# A minibinder against Stenotrophomonas FliJ

The surface covered on the flagellar protein FliJ of Stenotrophomonas comprises two helical stretches and the loop between them. Leucines and other nonpolar residues run through it, interspersed with charged side chains. The binder has 63 residues and three helices.

Target sequence: MRSSTDRNASRLLELKVAQVRMARAAAIEQERQGAHRRRQADALRRQALETVERAIPLPEQGLTRTTLYDRLRTLAVARAHALELQQTAGELEGEASAYTEQAQDLTRQARDHQRKQSKLEHWQQRERQAQARQRQQRQYQHQLEDVSCRPRHPQ

Starting binder: MSAFERLKELIRELASDPDATPEAIDALKELAKEIFRSAGFDPDDPPVKEFIRLVVEAVQLIR

All structures here are models, and the effects on binding are computed estimates that no experiment has checked. Each variant is made from, and compared with, the best design so far. Mutations always refer to the binder.

## I11->D and L54->K

I11, in the binder's first helix, packs against target I56, while L54, in the third, meets target L75. The variant is computed to be strongly unfavorable and yields no reliable pose. Both mutations put charge against nonpolar partners, where shedding water is probably costly.

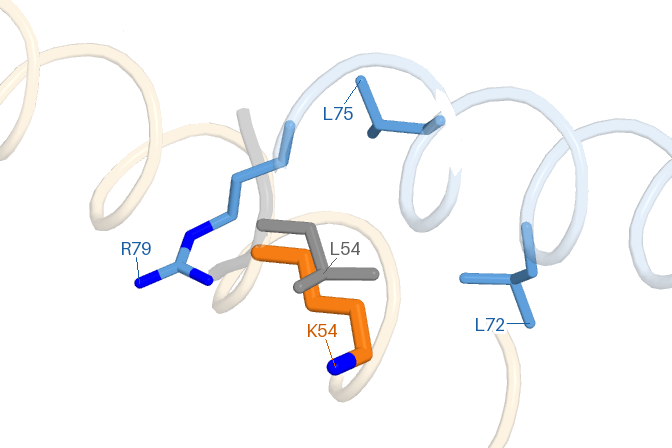
L54->K overlaid on the earlier pose near target L72, L75 and R79, with the old side chain gray, the new orange and target residues blue, as in all close-ups. Here and below, any dashes link polar atoms that lie close in one sampled model; the text counts only contacts that most of the models share.

## L54->Y and L61->N

These third-helix leucines touch target L75 and target A82 and L83, respectively. By the score, the pair is far inferior, and its placement is uncertain. Tyrosine may be too bulky, or asparagine too polar, for these aliphatic contacts.

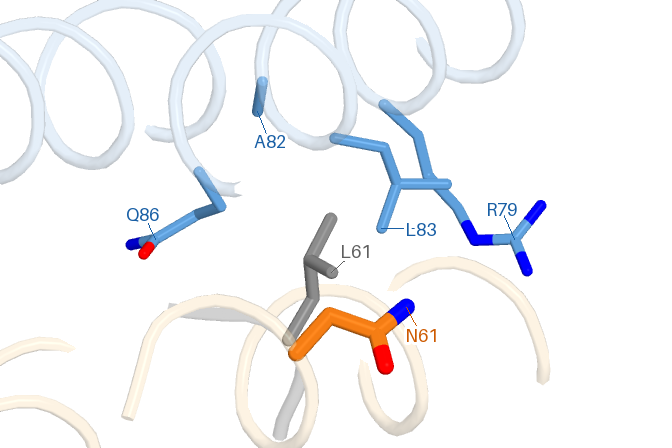
L61->N beside target R79, A82, L83 and Q86.

## P47->V and L61->Y

P47, early in the third helix, rests on target R65, L68 and Y69; L61 lies against target A82 and L83. Together the mutations are computed to be highly unfavorable. Valine trades R65 for L72, and tyrosine keeps only L83. Losing proline's rigidity or fitting a large ring poorly could be responsible.

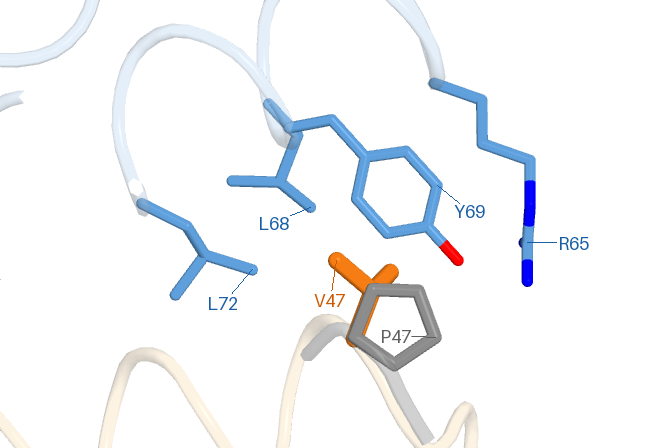
P47->V with target R65, L68, Y69 and L72.

## I11->K and F51->T

I11 touches target I56, as does the third helix's F51, which also reaches target L58, L68, R71, L72 and L75. This variant is inferior by a wide margin in the score, with no dependable pose. Threonine probably leaves much of the hydrophobic patch uncovered, and lysine adds charge at its edge.

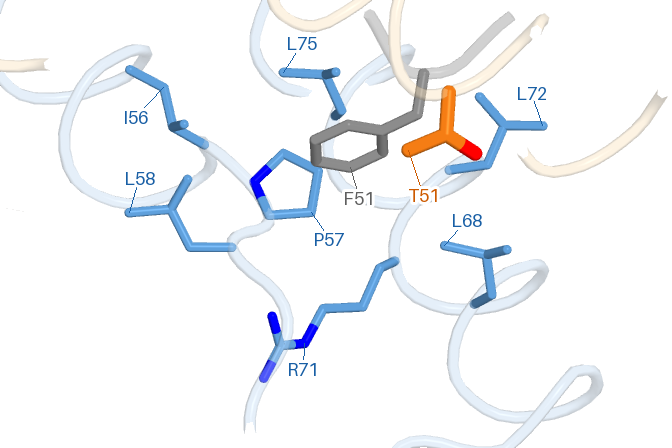
F51->T amid target I56, L58, L68, L72 and L75.

## F41->T and D45->E

In a binder loop, F41 covers target L63, T64 and L68, and D45 forms a salt bridge with target R65. The combination is computed to be very unfavorable, and the complex cannot be modeled with confidence. Glutamate preserves the charge, making the lost ring the likelier cause, although the effects are not separated.

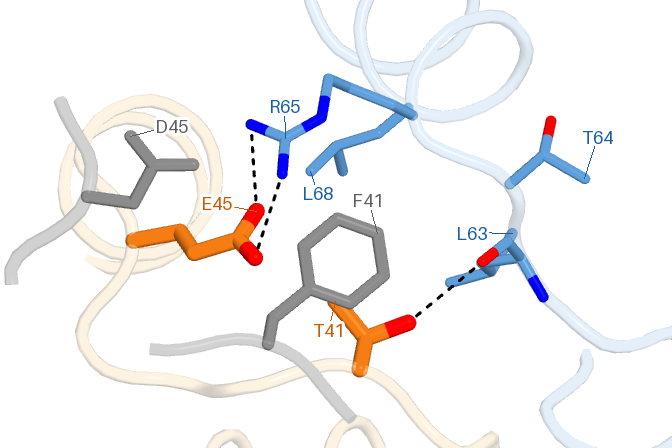
F41->T and D45->E near target L63, T64, R65 and L68.

## P47->Y

Here the proline against target R65, L68 and Y69 changes alone. The result is inferior by the score. Tyrosine retains those partners and adds L72, so the contacts do not explain the decline. Proline may help shape the start of the helix, which would also fit the valine variant.

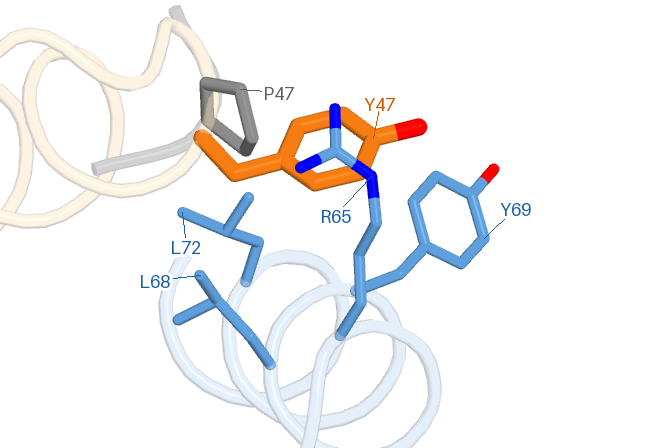
P47->Y facing target R65, L68, Y69 and L72.

## F41->L and I62->S

F41 lies on target L63, T64 and L68, while I62, near the binder's C-terminus, contacts target A48, L49, V52 and Q86. The pair is computed to be unfavorable. Leucine touches L63 and R65 but misses T64 and L68; serine only grazes L49 and Q86. Both sites probably bury less nonpolar surface.

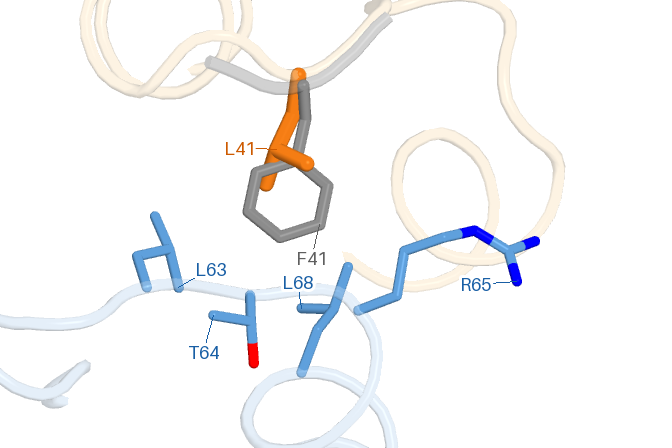
F41->L near target L63, T64, R65 and L68.

## F4->I and F51->Q

F4, in the first helix, lies against P57 and P59 of the target loop, and F51 spans the patch from target I56 to L75. The score marks this variant as much inferior, and no trustworthy pose emerges. A polar amide among leucines is a plausible cause, though the mutation at position 4 may contribute.

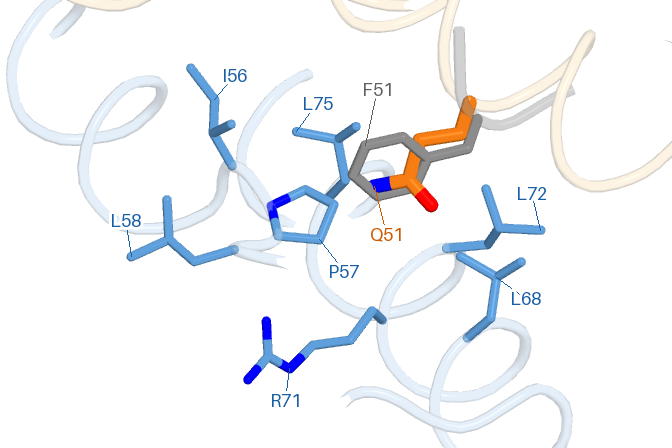
F51->Q amid target I56, L58, L68, L72 and L75.

## F36->M

From the second helix, F36 contacts target L58, L63 and L68. This single mutation is computed to be severely unfavorable, leaving the binder's position unresolved. Methionine is also nonpolar, so the ring's breadth and rigidity appear to matter, either for covering these leucines or for supporting the binder's fold.

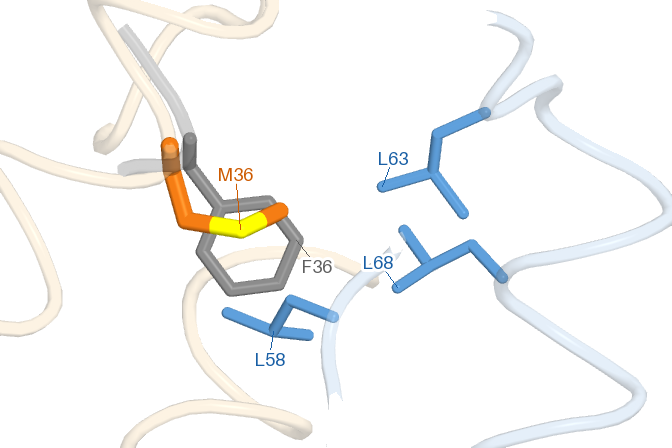
F36->M with target L58, L63 and L68.

## F4->L and A58->L

F4 meets target P57 and P59, and the third helix's A58 meets target V52. The score is essentially unchanged, and the starting design is retained. The new leucine at 4 keeps only P57, while that at 58 adds target R79. Binder I35 gains target L58, and binder F51 loses target I56. Gains and losses may cancel.

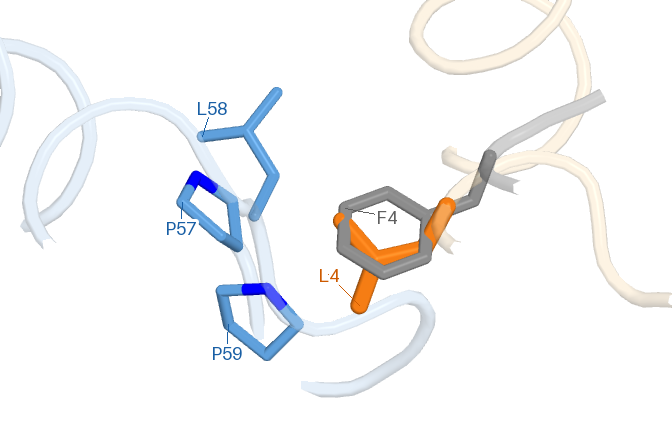
F4->L beside target P57, L58 and P59.

## A15->N and F51->I

A15, in the first helix, only brushes target L49, whereas F51 sits among target I56, L58, L68, R71, L72 and L75. This pairing is computed to be unfavorable. Asparagine packs against L49, and isoleucine reaches only P57, L72 and L75. Other contacts shift, with binder F36 losing target L68. Isoleucine seems to replace the ring only partly, although its effect is not isolated.

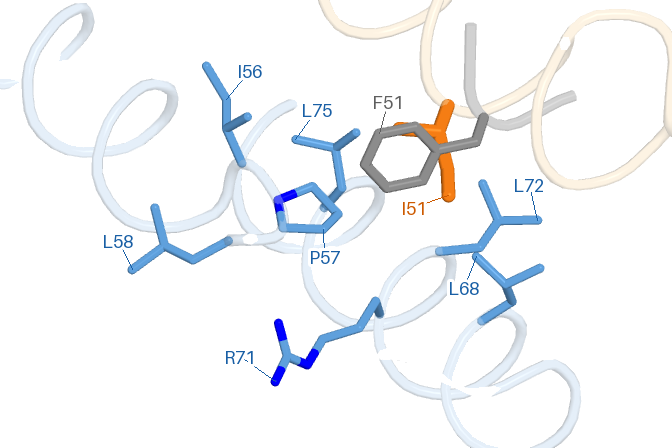
F51->I near target P57, L68, L72 and L75.

## I62->L

I62 contacts target A48, L49, V52 and Q86. The variant is superior by the score and becomes the best design so far. Leucine keeps A48, L49 and V52 but no longer packs against Q86. Contacts alone do not explain the gain; leucine's different branching may fit better or favor the helix.

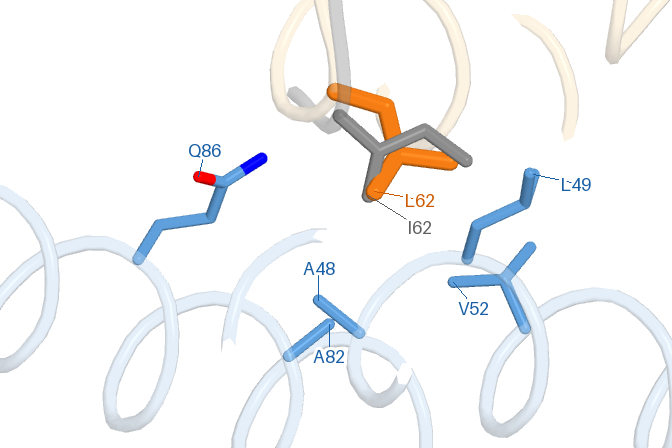
I62->L with target A48, L49, V52, A82 and Q86.

## A58->S

In the design now carrying L62, A58 touches target V52. The mutation is computed to be roughly neutral and is not kept. Serine maintains the contact, suggesting that this site tolerates a small polar group.

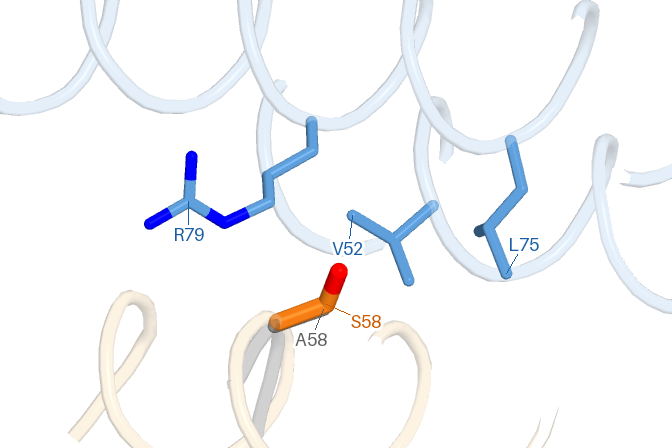
A58->S near target V52, L75 and R79.

## R12->L

R12, in the first helix, packs against target L49 and E53 and forms a salt bridge with E53. Its replacement is computed to be unfavorable. Leucine still touches both residues but cannot pair with the carboxylate. The lost bridge probably accounts for the decline, though contacts elsewhere also shift.

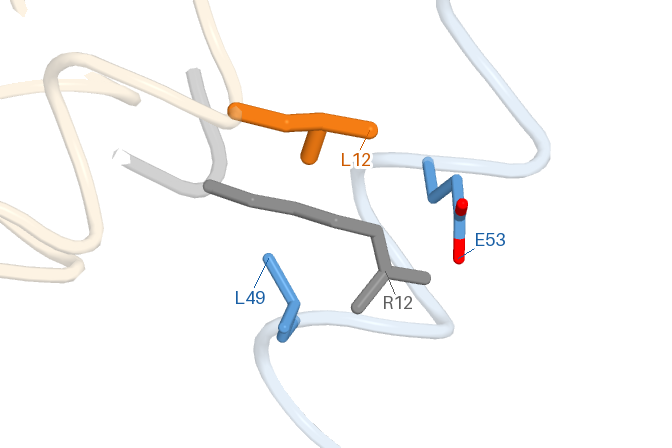
R12->L opposite target L49 and E53.

## F4->L and L61->Y

F4 now lies along target I56 through P59. L61 contacts target A82, L83 and Q86, with a backbone hydrogen bond to Q86. By the score, this variant is inferior. Leucine at 4 keeps only target L58, tyrosine loses A82 and the hydrogen bond, and binder L62 loses target V52. The ring may displace the helix end, but weaker loop packing could also contribute.

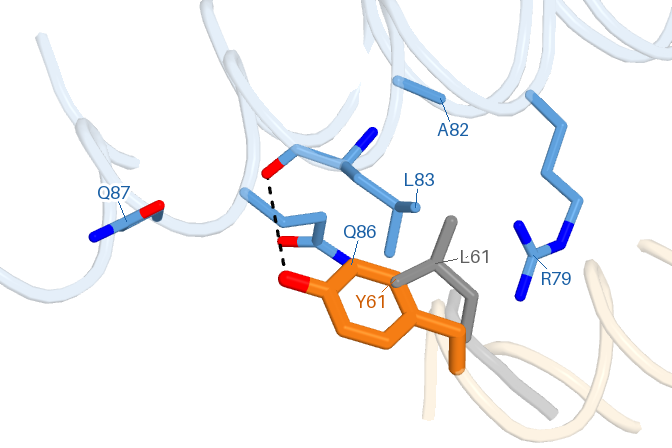
L61->Y beside target A82, L83 and Q86.

## A39->E and L61->I

A39, in the second helix, lightly touches target L63, while L61 meets target A82, L83 and Q86. The pair is computed to be favorable, and both mutations join L62 in the best design so far. Glutamate only skims target G62 and L63. Isoleucine preserves leucine's contacts, including the backbone hydrogen bond, and adds target R79; binder L54 gains target A76. Improved third-helix packing is a plausible reason, but neither mutation is tried alone.

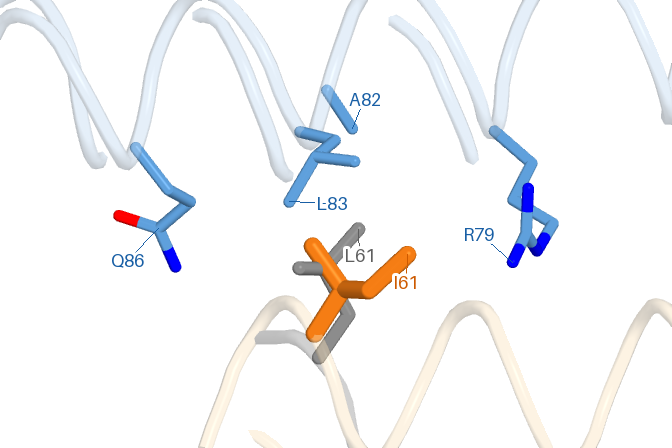
L61->I with target R79, A82, L83 and Q86.

## F41->N and A58->R

F41 covers target L63, T64, R65 and L68, and A58 faces target V52. The variant is far inferior by the score, lacks a credible pose and is set aside. Asparagine removes nonpolar cover, and arginine may crowd the interface or repel target R79.

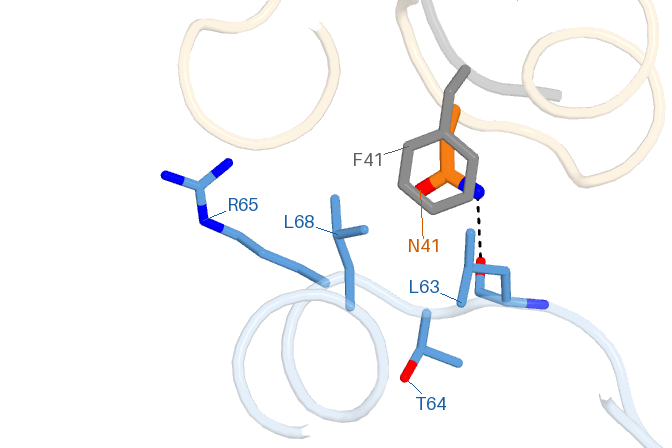
F41->N near target L63, T64, R65 and L68.

## What the predictions favor on FliJ

The best design overall carries A39->E, L61->I and I62->L. It is far superior to the start by the score, and its interface is modeled with confidence.

Final binder: MSAFERLKELIRELASDPDATPEAIDALKELAKEIFRSEGFDPDDPPVKEFIRLVVEAVQILR

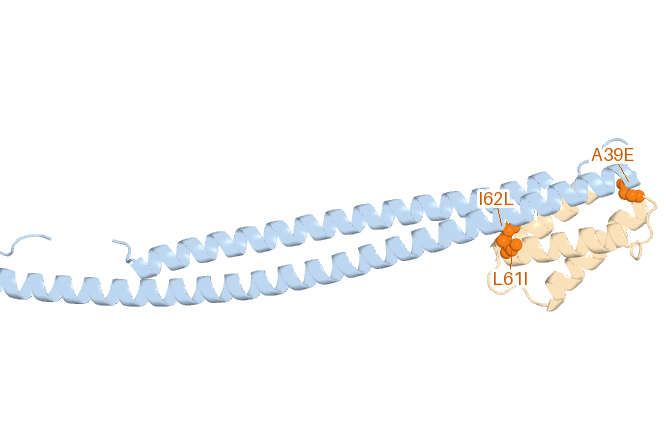
The final complex, with the target pale blue, the binder pale orange and the side chains changed from the start as orange spheres.

The predictions favor phenylalanines at binder positions 36, 41 and 51, covering the patch around target L63, L68, L72 and L75. The evidence is most direct for F36, since the others change only in pairs. Aliphatic side chains suit the binder's C-terminal end, with I61 against target A82 and L83, and L62 against target A48, L49 and V52. Binder F4, I11 and L54 supply further nonpolar contacts, and proline is preferred at 47.

Charge is favored where it has a partner, as with binder R12 and target E53. Binder D45 and E57 also pair with target R65 and R79, though their individual value is untested. Position 58 appears more permissive, accepting serine and, in a paired variant, leucine.

The models argue against smaller or polar replacements for the central rings, charge at 11 or 54, tyrosine at 47 or 61, and removal of the R12 salt bridge.